Editing a minibinder against a Ktedonobacter integrase domain protein

The target is the integrase domain protein SAM domain protein from Ktedonobacter.

Target sequence: MVSGSDDPPIFQEFRNALGTHDPKTVTAYLVTMRDFVTWLAAQPGGTPFHPTLLTETAVSGYMDSLQRSGRAPRTRSKALSGLRRFCQWAVDEGYLRRNPARAMERPTVVAVAPTELSDQQRFVLKQLVERYGSRRFAAIFALGYWAGTTDQ

Starting binder: RDEFVYDLDDDDDYEDFMIYVEDILDSVDNGEELTEDILRALIAFYVTFKERNPDPEELSPAGRELERRLKAAIRAALAEQQ

Structure prediction before any mutation:
């Protein structure tokens, strides 16, 4: 259970702004930001937390620390997503001029591999092709749209 | 080189992938272009989302908004290929 009473006060403003995101996504963003603030507090000049401490150096340093501690690429991708969202919110609210996490490269492109599409999944894809189809989408549909591991 | 694979039949992988999808949708809202691989990922999520949520009238407000964003992003990407 994540406690909100230990959070920097600004996290409540952030949480309130996320009304359109899935609650599990919001929770994941807050877990990331709490971990980031904890890590930042151990760095020179990293406490007390204020959005102006969100620099490209701080973001890249945190992401590097996750990699060095052996965190999986999926976990690091989740962390980056949370940082990107928080930093974008901070830009929108005027705390930051630009998003320091935007240029960070995500870990390798995600492949999704259901073994076979269900009849309902095939129906939905057919509707997309019929309604919005293009030569590019038809190629995705016809040539195997669910890549498993693509860099074998 | 290194890729990781989400199994959308697994609930934990589905939920982790949803976070990735919402980040993609936020990036699109900020003007980033969709690559073919990212479009494929959005479509994979969309069809799985529809299977998991067969009655659209039972979607939560967040679920309805997510569906709206997904359809809009996919539609826009497909229209740019015309």
């Amino acid at each position: 259970m994540v406690s909100g009473s230990d959070d920097p006060p600004i996290f409540q403003e952030f949480r309130n702004a996320l009304g359109t995101h899935d609650p599990k996504t919001v929770t994941a963003y807050l877990v990331t930001m709490r971990d980031f603030v904890t890590w930042l507090a151990a760095q020179p000049g990293g406490t007390p937390f204020h959005p102006t401490l969100l620099t490209e150096t701080a973001v890249s340093g945190y992401m590097d620390s996750l990699q060095r501690s052996g965190r999986a690429p999926r976990t690091r991708s989740k962390a980056l997503s949370g940082l990107r969202r928080f930093c974008q919110w901070a830009v929108d609210e005027g705390y930051l001029r630009r998003n320091p996490a935007r240029a960070m490269e995500r870990p390798t492109v995600v492949a999704v591999a259901p073994t076979e599409l269900s009849d309902q999944q095939r129906f939905v894809l057919k509707q997309l092709v019929e309604r919005y189809g293009s030569r590019r989408f038809a190629a995705i549909f016809a040539l195997g749209y669910w890549a498993g591991t693509t860099d074998q | 080189r290194d890729e990781f694979v989400y199994d959308l039949d697994d609930d934990d992988d589905y939920e982790d992938f949803m976070i990735y999808v919402e980040d993609i949708l936020d990036s699109v809202d900020n003007g980033e272009e969709l690559t073919e691989d990212i479009l494929r990922a959005l479509i994979a999520f969309y069809v799985t989302f529809k299977e998991r949520n067969p009655d659209p009238e039972e979607l939560s407000p967040a679920g309805r908004e997510l569906e709206r964003r997904l359809k809009a992003a996919i539609r826009a990407a497909l229209a740019e290929q015309q």

Every structure and binding effect described here is a computational prediction, not a measurement.

Mutant 1. L34D changes a binder loop leucine that has no steady contact with the target. The mutant is predicted to bind far more weakly and is set aside. It finds no reliable pose. Lost contacts cannot explain this, but the leucine may support the binder's own fold in a way that a charged aspartate cannot.

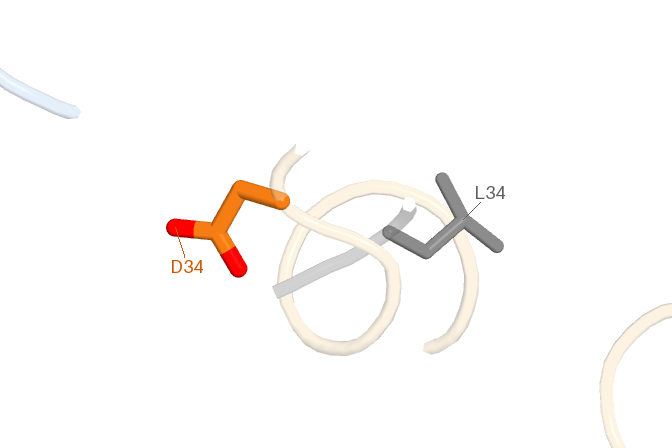
L34D overlaid on the starting pose, with the old side chain gray and the new one orange; target residues, blue in these close-ups, are too distant to appear. Only one of the repeated predictions is pictured each time, with dashes for its possible hydrogen bonds; the text follows the consensus of the predictions, so the two can differ.

Mutant 2. V47L lengthens a side chain in the binder's second helix that rests against target Q121, V124 and L125. Predicted binding is about the same, and the starting design stays. Leucine touches the same residues and adds a backbone hydrogen bond to Q121. This patch seems to accept either aliphatic side chain.

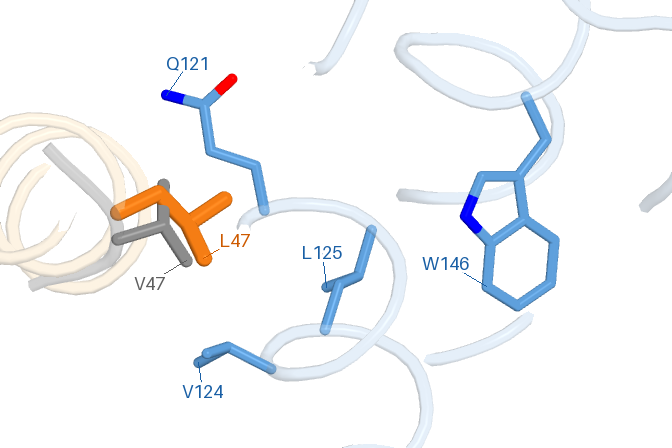
V47L with target Q121, V124, L125 and W146.

Mutant 3. D13W replaces a first-helix aspartate that forms a salt bridge with target R74. The prediction hardly moves, so the edit is dropped. Tryptophan lies against R74, and an aromatic face on arginine may make up for the lost charge pair.

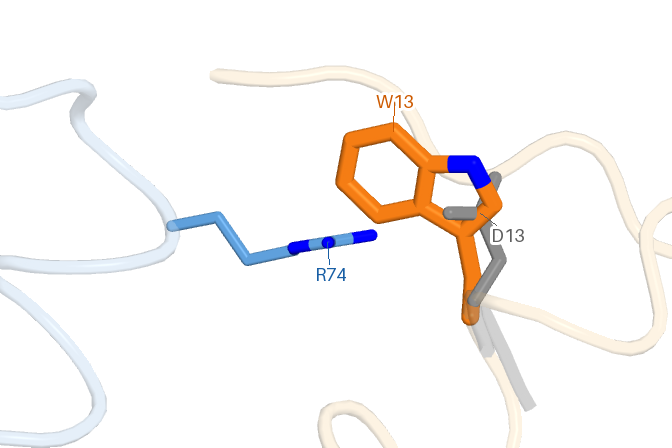
D13W with target R74.

Mutant 4. R75N shortens a third-helix arginine that touches target Y132 and hydrogen bonds to it. This mutant is predicted to bind about as tightly as the starting design and is not kept. Asparagine retains the touch without the hydrogen bond, which suggests that the bond contributes little.

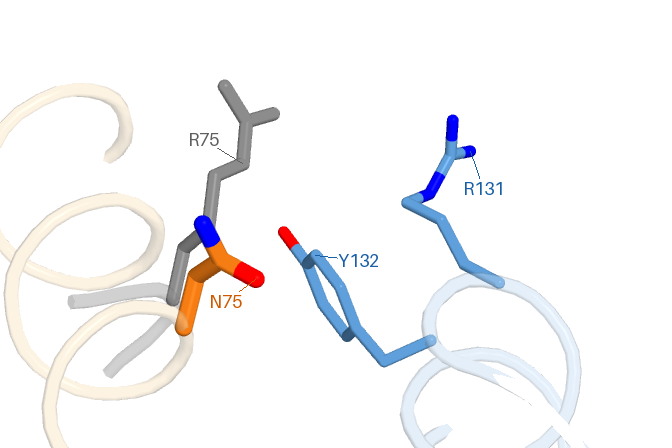
R75N with target R131 and Y132.

Mutant 5. D16G removes a first-helix side chain that packs against target R74 and K78 and forms salt bridges with both. Predicted binding is essentially unchanged, and D16 stays. Glycine makes no lasting target contact. The salt bridges may be worth little because water competes for charged groups, or new contacts from binder D2 and F4 may offset their loss.

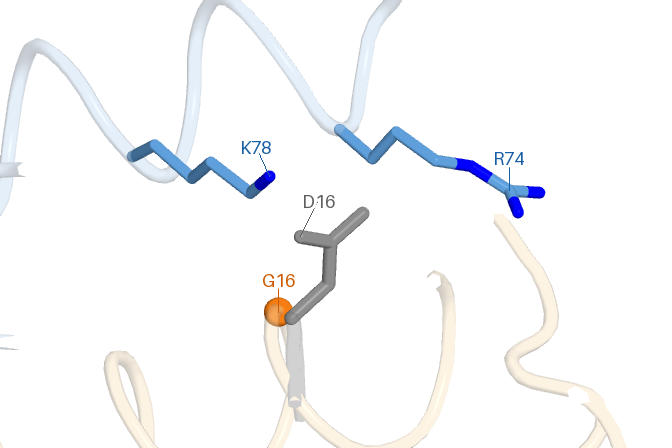
D16G with target R74 and K78.

Mutant 6. D13F and D16E together alter the first-helix aspartates that pair with target R74 and, for D16, K78. Binding is predicted to be far weaker, and both edits are discarded. No dependable pose emerges. Each position has tolerated a different single edit, so lost salt bridges are a poor explanation. Two larger side chains a helical turn apart might crowd each other, though neither edit is tested alone.

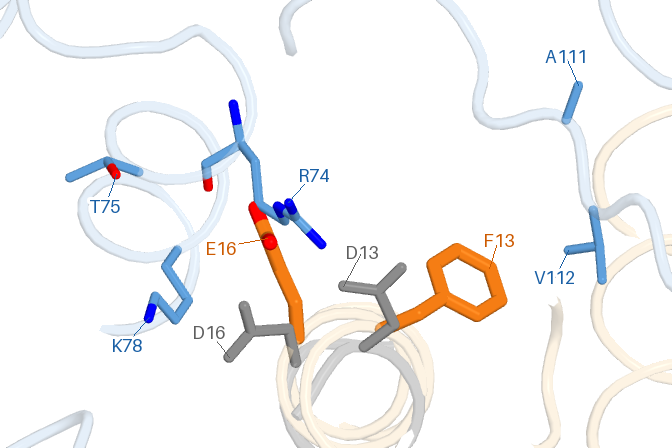
D13F and D16E overlaid on the starting pose, with target R74, T75, K78, A111 and V112.

Mutant 7. S27G removes a first-helix hydroxyl from a residue that hydrogen bonds to target R102 and R106. The mutant is predicted to bind far more tightly and becomes the best design so far. Glycine only grazes R102, but the binder's N-terminal segment gains contacts: R1 pairs with target E105, D2 forms a backbone hydrogen bond with target V109, and E3 touches target A111. Removing the side chain may let the binder settle differently against the target, although the local contacts do not explain the gain.

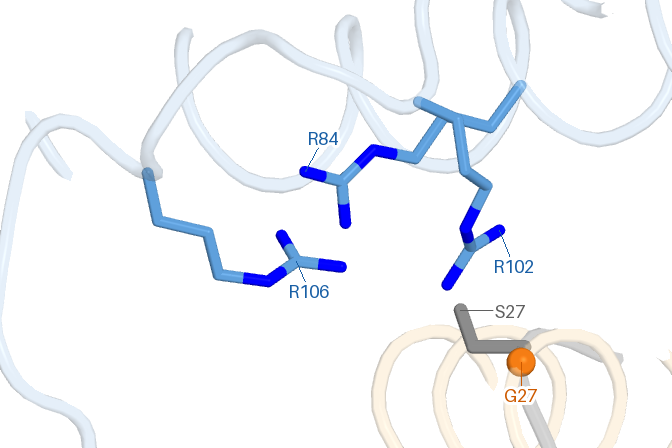
S27G with target R84, R102 and R106.

Mutant 8. F4I and A41F are made on the S27G design. F4, in the binder's strand, touches target R74 and T108 and forms backbone hydrogen bonds with V109 and A111, while A41, in the second helix, just reaches target V112. The pair is predicted to bind more tightly, and this mutant becomes the best design so far. I4 packs against target P73, R74, P107 and V109, and its backbone now bonds to T108 and V110, a shift in strand pairing. F41 covers target V109, A111 and V112. Branched isoleucine suits a strand and phenylalanine suits a nonpolar patch, so either edit or both could be responsible.

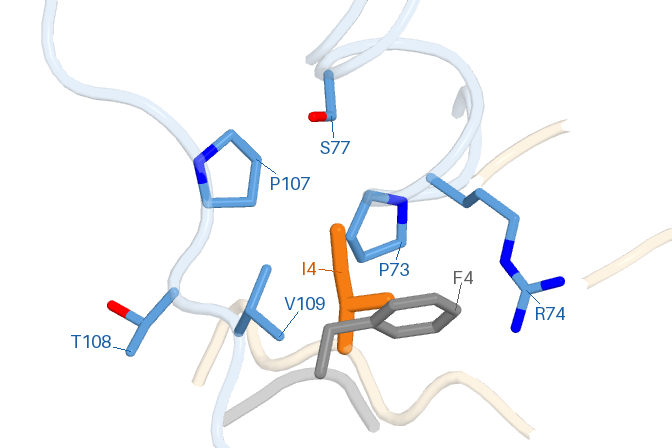
F4I with target P73, R74, S77, P107, T108 and V109.

Mutant 9. D2E lengthens an acidic loop residue that has a salt bridge to target R76 and a backbone hydrogen bond to T108. No real change in binding is predicted, and mutant 8 remains the best design so far. Glutamate keeps both interactions and adds a hydrogen bond to target Q67. Either acid apparently serves here.

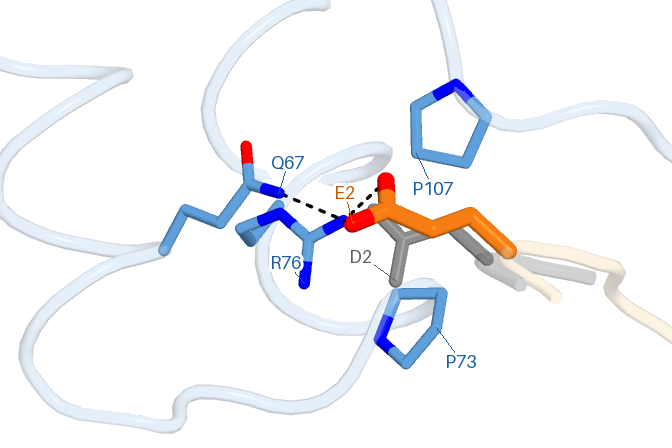
D2E with target Q67, P73, R76 and P107.

Mutant 10. D2E, at the residue that meets target R76 and T108, is now combined with D7N, at a strand residue that brushes target A113 and P114. Predicted binding again holds level, and neither edit is kept. E2 preserves the aspartate's interactions, this time without bonding to Q67. N7 stays at the margin, where charge seems to matter little.

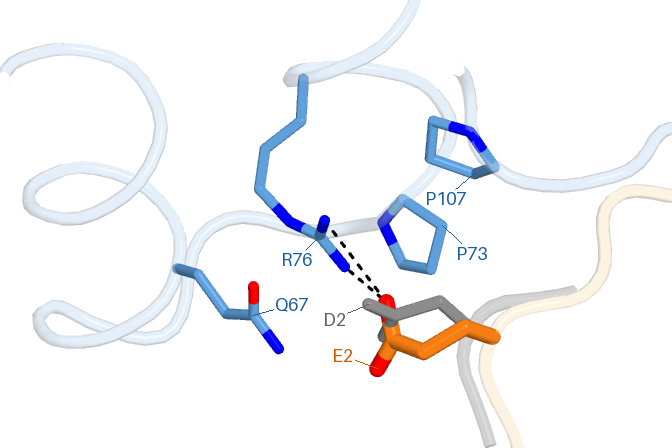
D2E with target Q67, P73, R76 and P107.

Mutant 11. E32K reverses the charge of a loop residue that forms a salt bridge with target R102, and R69G removes a third-helix side chain that scarcely reaches target H21. The result is predicted to bind far more weakly and is set aside. It cannot be placed on the target with confidence. Lysine could be repelled by R102, and glycine could loosen the third helix, but the two effects cannot be separated.

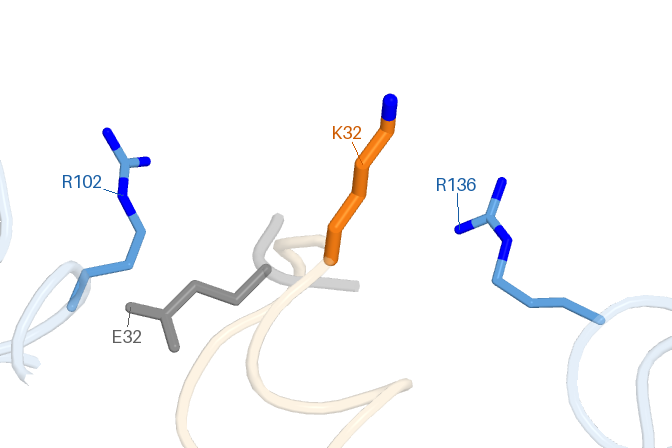
E32K with target R102 and R136.

Mutant 12. L78W enlarges a third-helix residue that rests on target I140. Weaker binding is predicted, so leucine stays. Tryptophan lies against target Y132, G133 and F137 instead, and binder Q82 loses contact with target R136. The ring may be too bulky for the leucine's place, so that touching more residues brings no better fit.

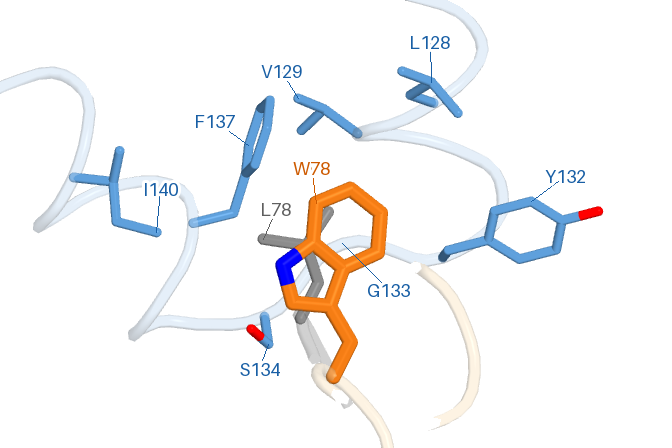
L78W with target L128, V129, Y132, G133, S134, F137 and I140.

Mutant 13. D7N, at the strand residue skimming target A113 and P114, is paired with Q81M, at a third-helix residue with no steady target contact. The mutant is predicted to bind about as well as the best design so far and is not adopted. N7 makes no lasting contact, while M81 reaches target F137. Methionine suits an aromatic neighbor, but this contact may be too peripheral to help.

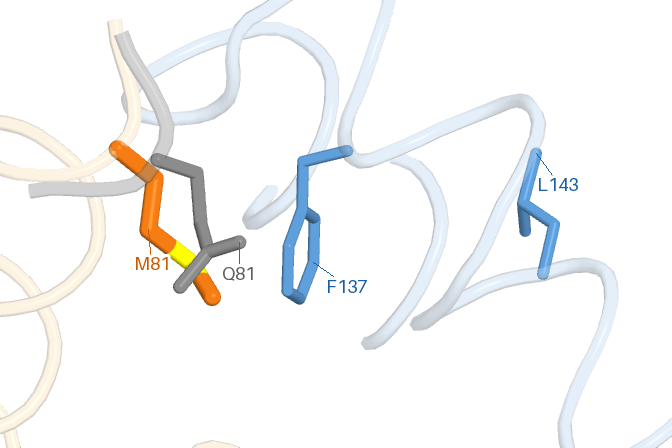
Q81M with target F137 and L143.

Mutant 14. Y6Q changes a strand tyrosine that packs against target R74 and V109 and forms backbone hydrogen bonds with A111 and A113. It comes with E22L, at a first-helix glutamate touching target H21 and T25. Predicted binding is far weaker, and both edits are dropped. The model yields no convincing pose. Glutamine can make the same backbone bonds but lacks the ring that may hold the strand in place. Leucine beside polar target residues could equally be at fault.

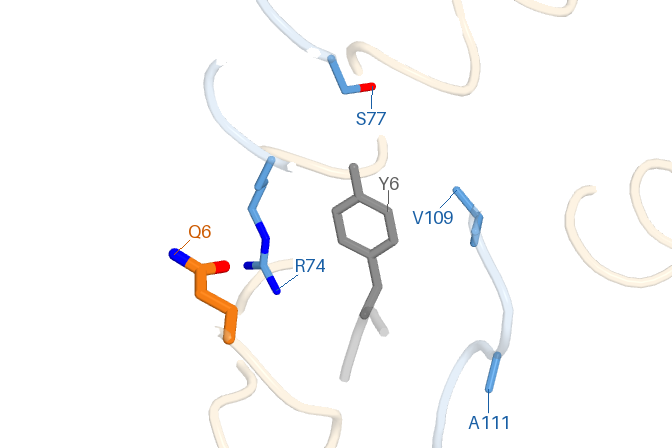
Y6Q overlaid on the pose of mutant 8, with target R74, S77, V109 and A111.

Mutant 15. E3V and D7N remove two negative charges from the binder's strand, where E3 lies against target V110 and D7 lightly touches A113 and P114. The predicted effect is negligible, and mutant 8 stands. Both new residues keep the old contacts, suggesting that these positions do not need their charges.

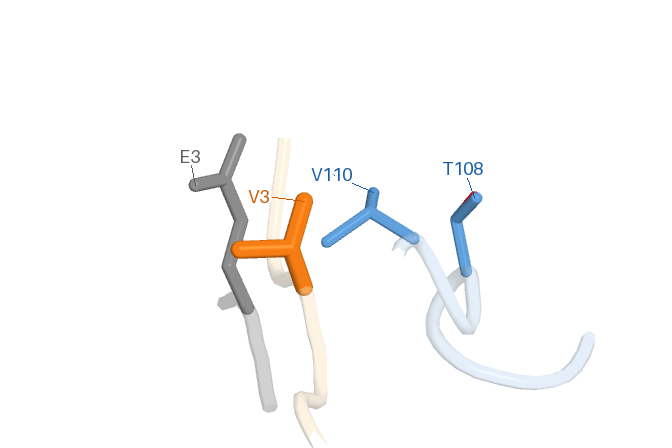
E3V with target T108 and V110.

Mutant 16. R1G trims the binder's first residue, which has no steady target contact, and R40E reverses a second-helix charge that is barely in reach of target L143 and Y145. Binding is predicted to stay much the same, so the edits are left behind. G1 grazes target P73, and E40 rests on Y145. Neither arginine appears to carry much of the interface.

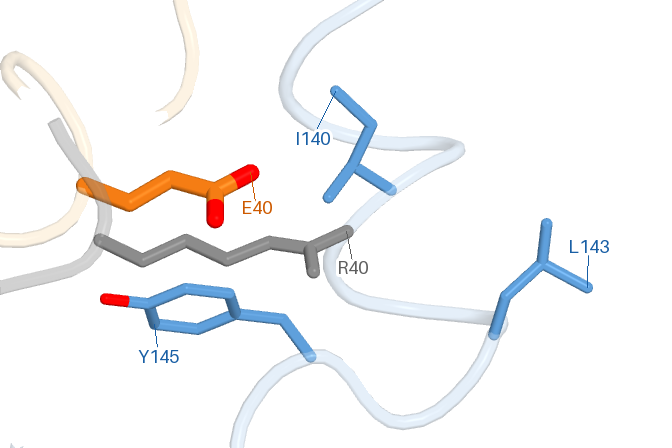
R40E with target I140, L143 and Y145.

Mutant 17. V5Q changes a strand valine that touches target A111 and has a backbone hydrogen bond to R74, while D9E lengthens a loop residue lying on target P114. The pair is predicted to bind neither more tightly nor more weakly to any clear degree, and is not kept. Q5 retains the valine's contacts and adds target V110, while E9 only brushes P114. A bond made through the backbone probably depends little on which of these side chains is present.

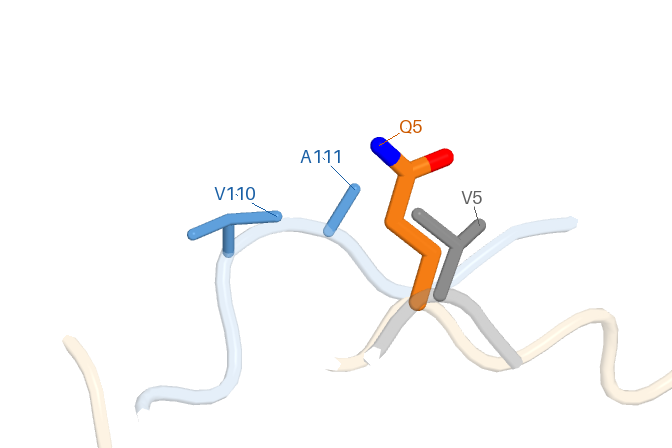
V5Q with target V110 and A111.

The best design overall is mutant 8, which carries F4I, S27G and A41F. It has a confidently modelled interface and is predicted to bind far more tightly than the starting design.

Final binder: RDEIVYDLDDDDDYEDFMIYVEDILDGVDNGEELTEDILRFLIAFYVTFKERNPDPEELSPAGRELERRLKAAIRAALAEQQ

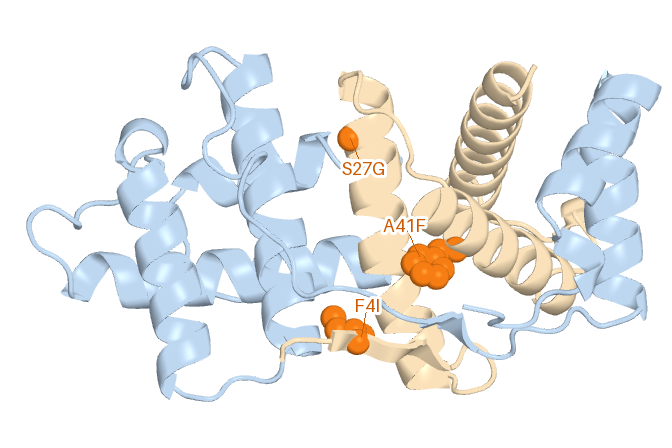
The final complex, with the target pale blue, the binder pale orange and the side chains that differ from the start shown as orange spheres.

The predictions favor a binder whose strand pairs through its backbone with target T108 to A113, with nonpolar side chains packed around it. Isoleucine at binder position 4 and phenylalanine at 41 are favored as a pair, and Y6 is worth retaining against target R74 and V109. At position 27, facing target R102, glycine is strongly favored over serine.

In the modelled complex, the first helix presents acids to a basic target surface: binder E15 meets K24, D13 and D16 meet R74, D23 meets R84, R102 and R106, and D26 meets R85. Either D13 or D16 can be replaced singly in the starting design with little predicted cost. On the target's later helices, the predictions accept valine or leucine at binder 47 against Q121 and L125, and prefer leucine to tryptophan at binder 78 against I140.

The predictions argue against aspartate at binder 34, even though that position has no steady target contact. They also disfavor the pairs D13F with D16E, E32K with R69G, and Y6Q with E22L, without showing which member of each does the harm.